Student: The target is the secretion system C-terminal sorting domain-containing protein from Aquimarina: MIESSKIETFCIYPNPMMGEVYIDFKNQISKASYKIFDKKGKVVKESKKLIQRNTISLKALPTGIYTVRVKNKNKVMTKKLLRL

The starting minibinder is: SEKEREELEKIFALNESFGETVELYKKLIKGKGKELASLEEIAEIFEEQVNDFLKKIEFLRDRFPNFEKEYEELKEKIKKERKEVKELIKKYQ

Structure prediction before any mutation:
Amino acid sequence: MIESSKIETFCIYPNPMMGEVYIDFKNQISKASYKIFDKKGKVVKESKKLIQRNTISLKALPTGIYTVRVKNKNKVMTKKLLRL
Amino acid sequence: SEKEREELEKIFALNESFGETVELYKKLIKGKGKELASLEEIAEIFEEQVNDFLKKIEFLRDRFPNFEKEYEELKEKIKKERKEVKELIKKYQ
Repeated sequence: MIESSKIETFCIYPNPMMGEVYIDFKNQISKASYKIFDKKGKVVKESKKLIQRNTISLKALPTGIYTVRVKNKNKVMTKKLLRL
Repeated sequence: SEKEREELEKIFALNESFGETVELYKKLIKGKGKELASLEEIAEIFEEQVNDFLKKIEFLRDRFPNFEKEYEELKEKIKKERKEVKELIKKYQ
């Protein structure tokens, strides 16, 4: 039985990325969301409907460092993403 | 066997992917990558990549235990390259 209240760490790849990035979860998830912030803290991408594997395009955004924040219920996890 | 050969190819692919990743980070540290992110941020994301590679090795080892030598060689390569990248970051700070 999968315990839906727990979310494992996510993987974000490739990192660095050229324009598209994947966010994958090891275990099944429900009601997870993400936000991606630029260096100044502005939200540049978001979705409230994360699934097991997510493809995100940052091709329209400038090169640089971004922060990816994944939220599932009470857990918040962040990782840095370098767009080249 | 054909299954074992396919599994060994996954280990080799991981090895090659890690090597390409390391070379990319070395270029970022030495060159214009510092215009994109601080060396601290570059070091942080590199360490996360290293941890992900180590997790992939353990995943493969748990499923395909017949290649212990290859797993240990890859882990030693990762350890060595991690140290080299850390030294490079200190040099370019």

Tutor: All structures and binding outcomes here are computed rather than measured.

Student: What happens in the first trial, with L24V, E44F and E48K?

Tutor: Predicted binding is much weaker. In the starting design, L24 on helix 1 rests against target P16 and L84, while E44 and E48 on helix 3 lie by target K80. Valine shortens a hydrophobic side chain, and the other edits remove negative charge near lysine. Either could hurt, but the variant has no reliable placement to inspect.

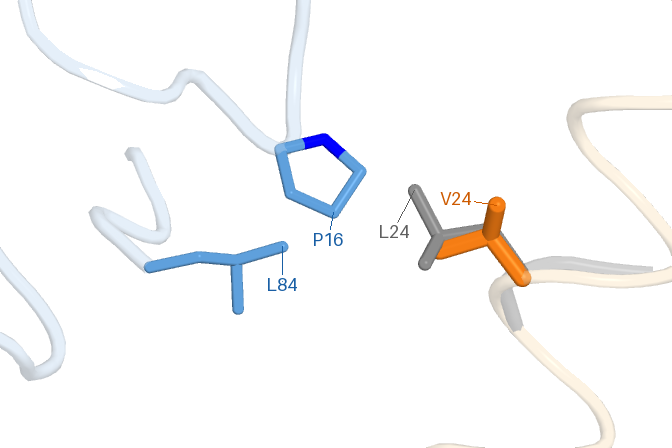
L24V overlaid on the parent's pose near P16 and L84, with the old side chain gray, the new one orange and target residues blue. Here and below, any dashes link polar atoms that lie close in one sampled model; the text follows the consensus of the predictions, so the two can differ.

Student: How about A37L, E41R and Q49E?

Tutor: These are predicted to be severely damaging. The parent's loop residue A37 and helix 3 residue E41 touch target I65, and its Q49 meets target N15. The edits add bulk, reverse a charge and turn an amide into an acid. With the new binding mode uncertain, none can be singled out.

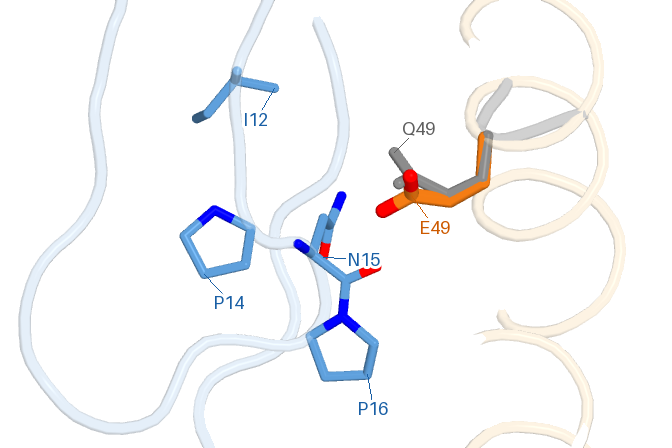
Q49E overlaid on the parent's pose beside target I12, P14, N15 and P16.

Student: And Y25F with Q49L and E81L?

Tutor: That variant underperforms in silico. On helix 1, F25 keeps the contact with target P16 but lacks the hydroxyl for Y25's hydrogen bond to the target N15 backbone. Binder L49 still touches N15, though its side chain cannot hydrogen bond, and position 81 on helix 4 has no lasting contact either way. Lost polar groups may be responsible, but the binder also shifts.

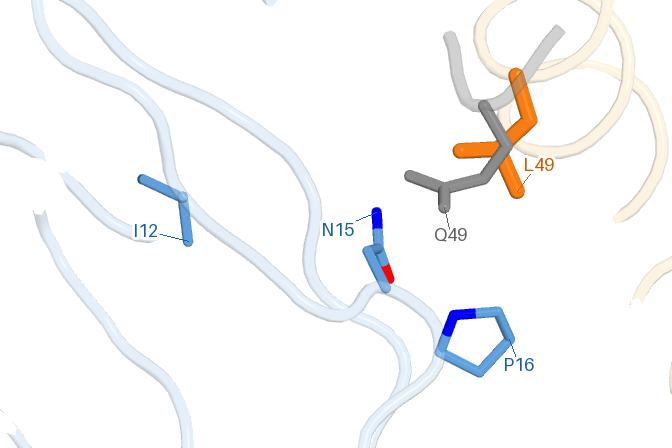
Q49L with target I12, N15 and P16.

Student: What does D52Y do alone?

Tutor: It is predicted to improve binding. On helix 3, D52 only grazes target C11 and K79, whereas Y52 lies against target Y13. Binder K55 also gains contact with C11. The larger ring probably covers surface that aspartate misses in this pose. This variant becomes the parent.

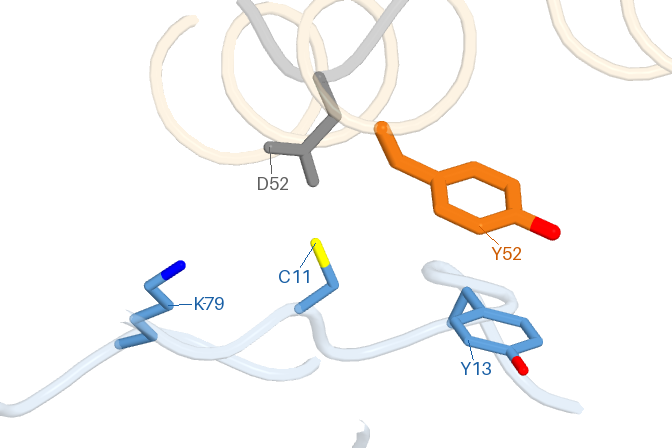
D52Y with target C11, Y13 and K79.

Student: Suppose we add L24H, L36I and I45N?

Tutor: The set is predicted to be highly deleterious, and the complex is too uncertain to read. In the parent, L24 meets target P16 and L84, I45 on helix 3 meets target N15 and K80, and L36 on helix 2 skims the surface around target G64. Making positions 24 and 45 polar plausibly costs hydrophobic contact.

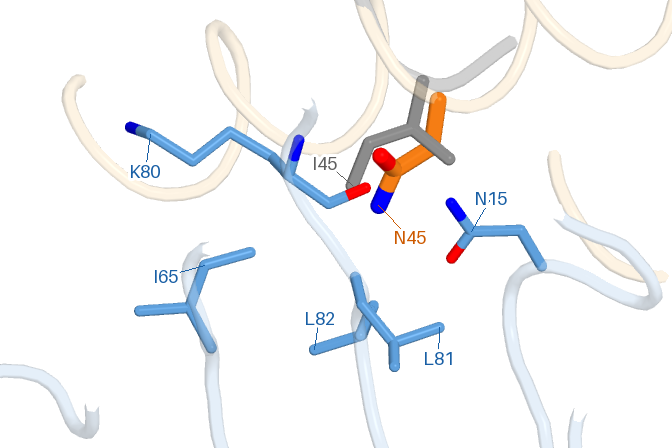
I45N overlaid on the parent's pose among target N15, I65, K80, L81 and L82.

Student: What about Y25F, F53K and E70Y?

Tutor: Predicted binding is weaker. Binder F25 again keeps target P16 and loses the hydrogen bond to N15. Binder positions 53 and 70 have no persistent target contact before or after. Elsewhere, binder L36 gains contacts, but Q49 loses its bond to the target I12 backbone and K55 leaves target C11. Both Y25F variants suggest that the hydroxyl matters, though neither isolates it.

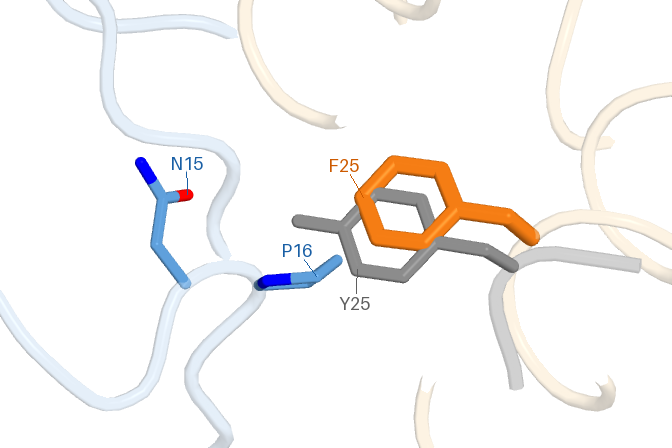
Y25F with target N15 and P16.

Student: How do L24F, L36K and Y52F fare?

Tutor: They are predicted to impair binding sharply. The binder gains a bulky ring where L24 meets target P16 and L84, takes on a charge near target L82, and loses the hydroxyl from the ring beside target Y13. No dependable complex emerges, so the cause stays open.

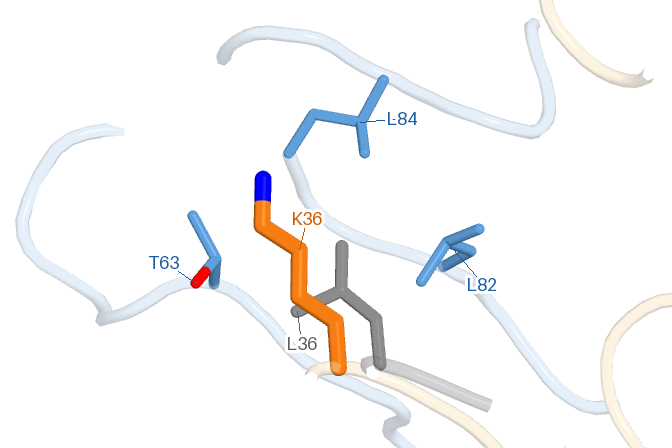
L36K with target T63, L82 and L84.

Student: And L36I by itself?

Tutor: It is predicted to be deleterious. Binder L36 only brushes the target, while I36 sits more firmly against target T63, G64 and L82. The contacts don't explain the loss. Isoleucine's branching near the backbone may suit helix 2 less well, but that is a guess.

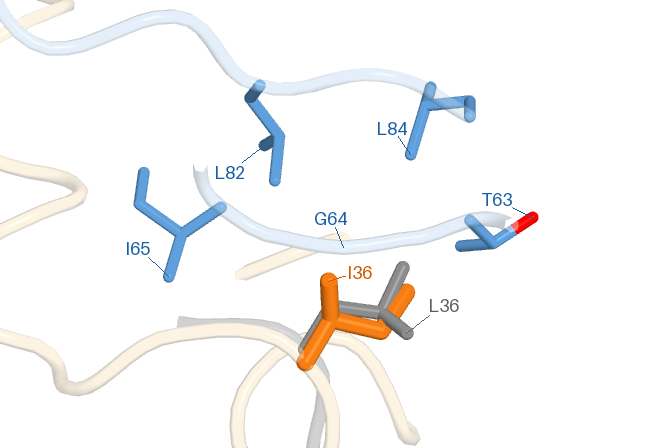
L36I with target T63, G64, I65, L82 and L84.

Student: What about trimming the binder with I45V?

Tutor: This underperforms the parent in silico. V45 still reaches target N15 and K80, and binder E44 and E48 gain salt bridges to target K80 and K79, respectively. However, binder Q49 loses its hydrogen bond to the N15 backbone, and K55 loses target C11. The smaller side chain may let helix 3 settle differently, at a cost the new charge pairs don't repay.

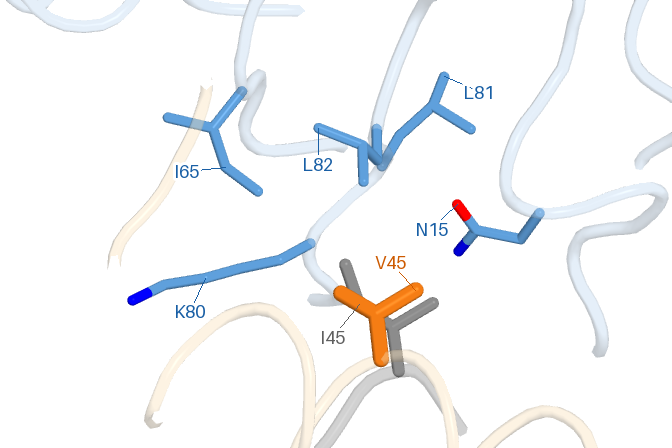
I45V among target N15, I65, K80, L81 and L82.

Student: What comes of L24R, E41N and I45L?

Tutor: Predicted binding is far weaker, with no trustworthy arrangement of the chains. The parent's E41 forms a salt bridge with target K80, which neutral asparagine cannot reproduce. Binder R24 would bring charge to hydrophobic target P16 and L84, and L45 would reshape the contact with target N15 and K80. Any of these might contribute.

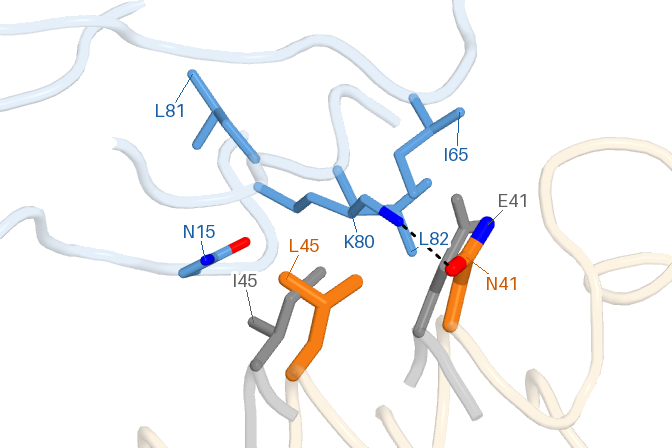
I45L and E41N with target N15, I65, K80, L81 and L82.

Student: And Y52D, K55I and R63E, all on helix 3?

Tutor: Together they are predicted to be advantageous. Binder position 52 gives up target Y13, but the restored aspartate now touches target C11 and I12, hydrogen bonds to the I12 backbone and pairs with target K79. Binder I55 keeps C11 and adds target T9. Where binder R63 has no steady partner, E63 forms a salt bridge with target R53. Binder L14 also picks up Y13.

Since tyrosine beats aspartate in the earlier comparison, the preference at 52 may depend on its neighbours, or the other edits may outweigh a loss there. All three carry forward into the new parent.

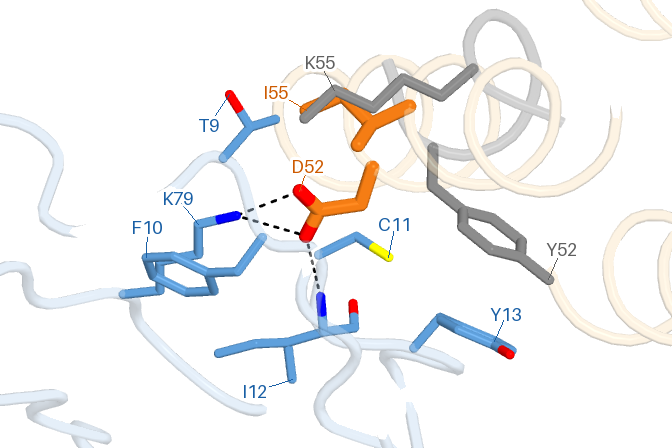
Y52D and K55I with target T9, F10, C11, I12, Y13 and K79.

Student: What does Q49E do on its own?

Tutor: It is predicted to be very damaging. The parent's Q49 hydrogen bonds to the backbones of target I12 and N15 and nestles against Y13, P14 and N15. E49 keeps contact and a hydrogen bond with N15 and gains a salt bridge to target K79, but both backbone bonds go. Glutamine can donate hydrogen bonds and charged glutamate cannot, which likely explains why so similar a shape serves poorly.

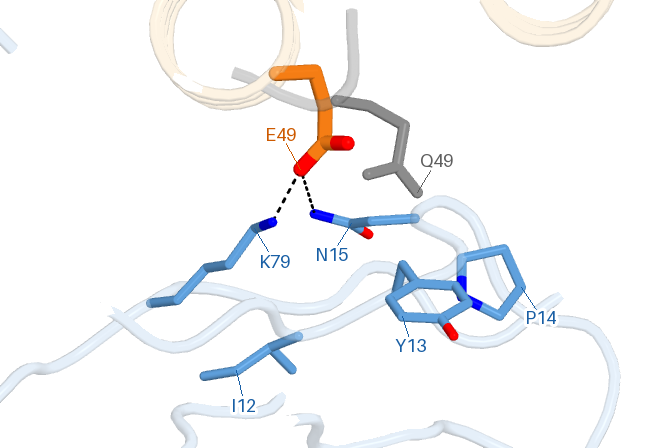
Q49E with target I12, Y13, P14, N15 and K79.

Student: And K56I?

Tutor: Predicted binding becomes much weaker. On helix 3, K56 lies along target C11 and Y13 and forms a salt bridge with target D24, despite the like charge of target R53 nearby. I56 holds no consistent contact, and binder L14 and E41 lose target Y13 and K80, respectively. The site appears to need lysine's long carbon chain, its charged tip, or both.

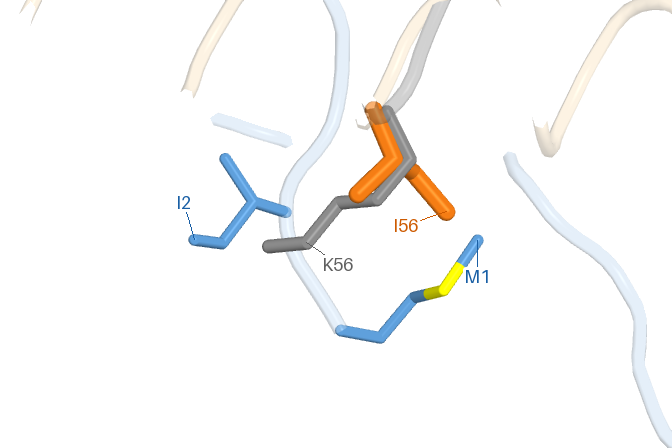
K56I with target M1 and I2, the old binder overlaid on the new pose.

Student: How does the combination T21H, L24M and L36V do?

Tutor: It underperforms badly in silico. On helix 1, position 21 only grazes the target's P14 loop as either residue, while M24 keeps target P16 but loses L84. Binder V36 loosens the parent's contact with target T63 and G64, and binder L14 and Q49 both lose target Y13. Poorer hydrophobic fit is plausible, though the edits can't be separated.

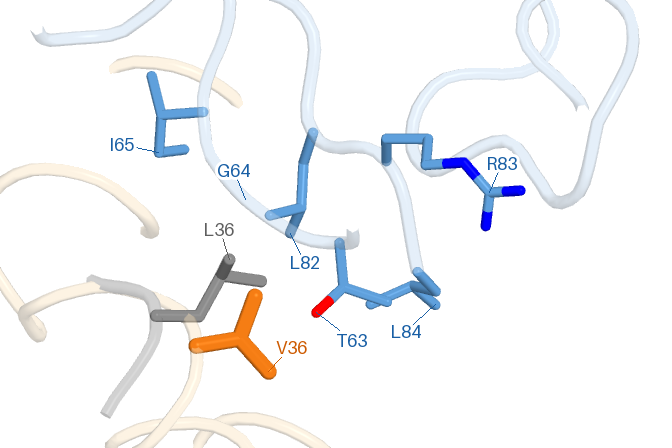
L36V with target T63, G64, I65, L82, R83 and L84.

Student: What about L24M, K56T and F59E?

Tutor: These are predicted to impair binding greatly, and the binder moves. Its M24 again misses target L84, and T56 loses the lysine's contacts, merely brushing target K26. On helix 3, the parent's F59 covers target T9, F10, C11, D24, F25 and K26, whereas E59 offers only a salt bridge to K26. That seems a poor exchange for a broad aromatic contact, though the edit at 56 could also account for much of the loss.

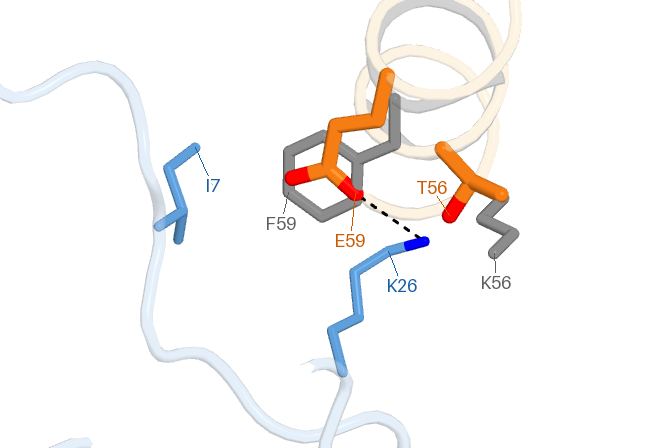
F59E and K56T with target I7 and K26, the old binder overlaid on the new pose.

Student: And S17T, T21V and D62E?

Tutor: This set is predicted to be beneficial and is kept. On helix 1, V21 settles against target P14, which T21 only skims. Replacing a hydroxyl with a methyl should suit proline's nonpolar ring. Binder T17 stays as peripheral as S17, and E62 on helix 3 preserves D62's salt bridge to target K26. Valine is the likeliest contributor, but it isn't tested alone.

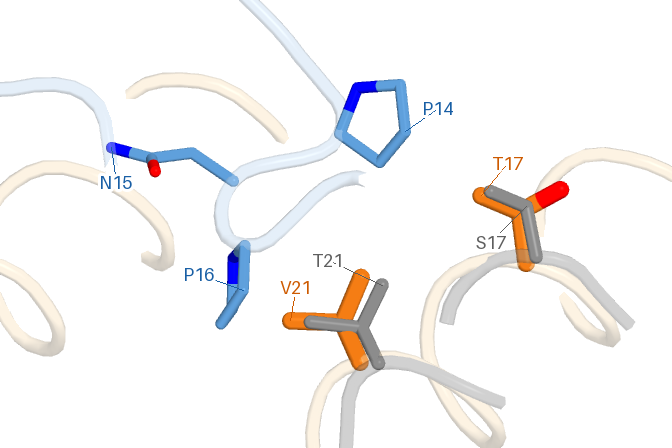
T21V and S17T with target P14, N15 and P16.

Student: Which design is best overall?

Tutor: That last variant, whose predicted binding is far stronger than the starting design's, with a confidently modelled interface. It carries S17T, T21V, K55I, D62E and R63E, with position 52 back to aspartate. Its sequence is: SEKEREELEKIFALNETFGEVVELYKKLIKGKGKELASLEEIAEIFEEQVNDFLIKIEFLREEFPNFEKEYEELKEKIKKERKEVKELIKKYQ

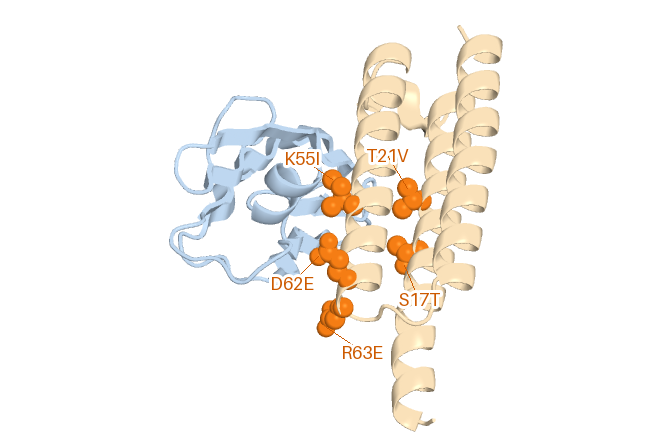
The whole final complex, with the target pale blue, the binder pale orange and side chains that differ from the start as orange spheres.

Student: So what does this target want from a binder?

Tutor: The predictions favor a close fit along target residues 9 to 16, with complementary charges around it. Single edits give the clearest evidence on the binder's side: a neutral amide at Q49 for the backbones of target I12 and N15, a long, positive K56 for target D24, and isoleucine over valine at 45.

Combined edits and modelled contacts also support hydrophobic side chains at binder V21, L24 and I55, a hydroxyl-bearing ring at Y25 and a broad aromatic at F59. Binder L14 and F53 add cover for target Y13. Acidic binder residues 41, 52, 62 and 63 pair with target K80, K79, K26 and R53, respectively, although tyrosine can also serve at 52.

The predictions disfavor glutamate at binder position 49, shorter uncharged residues at 56 and isoleucine at 36. Replacing L24 also looks risky, though it is never changed alone. Above all, they argue against trading backbone hydrogen bonds or broad nonpolar contact for an extra salt bridge.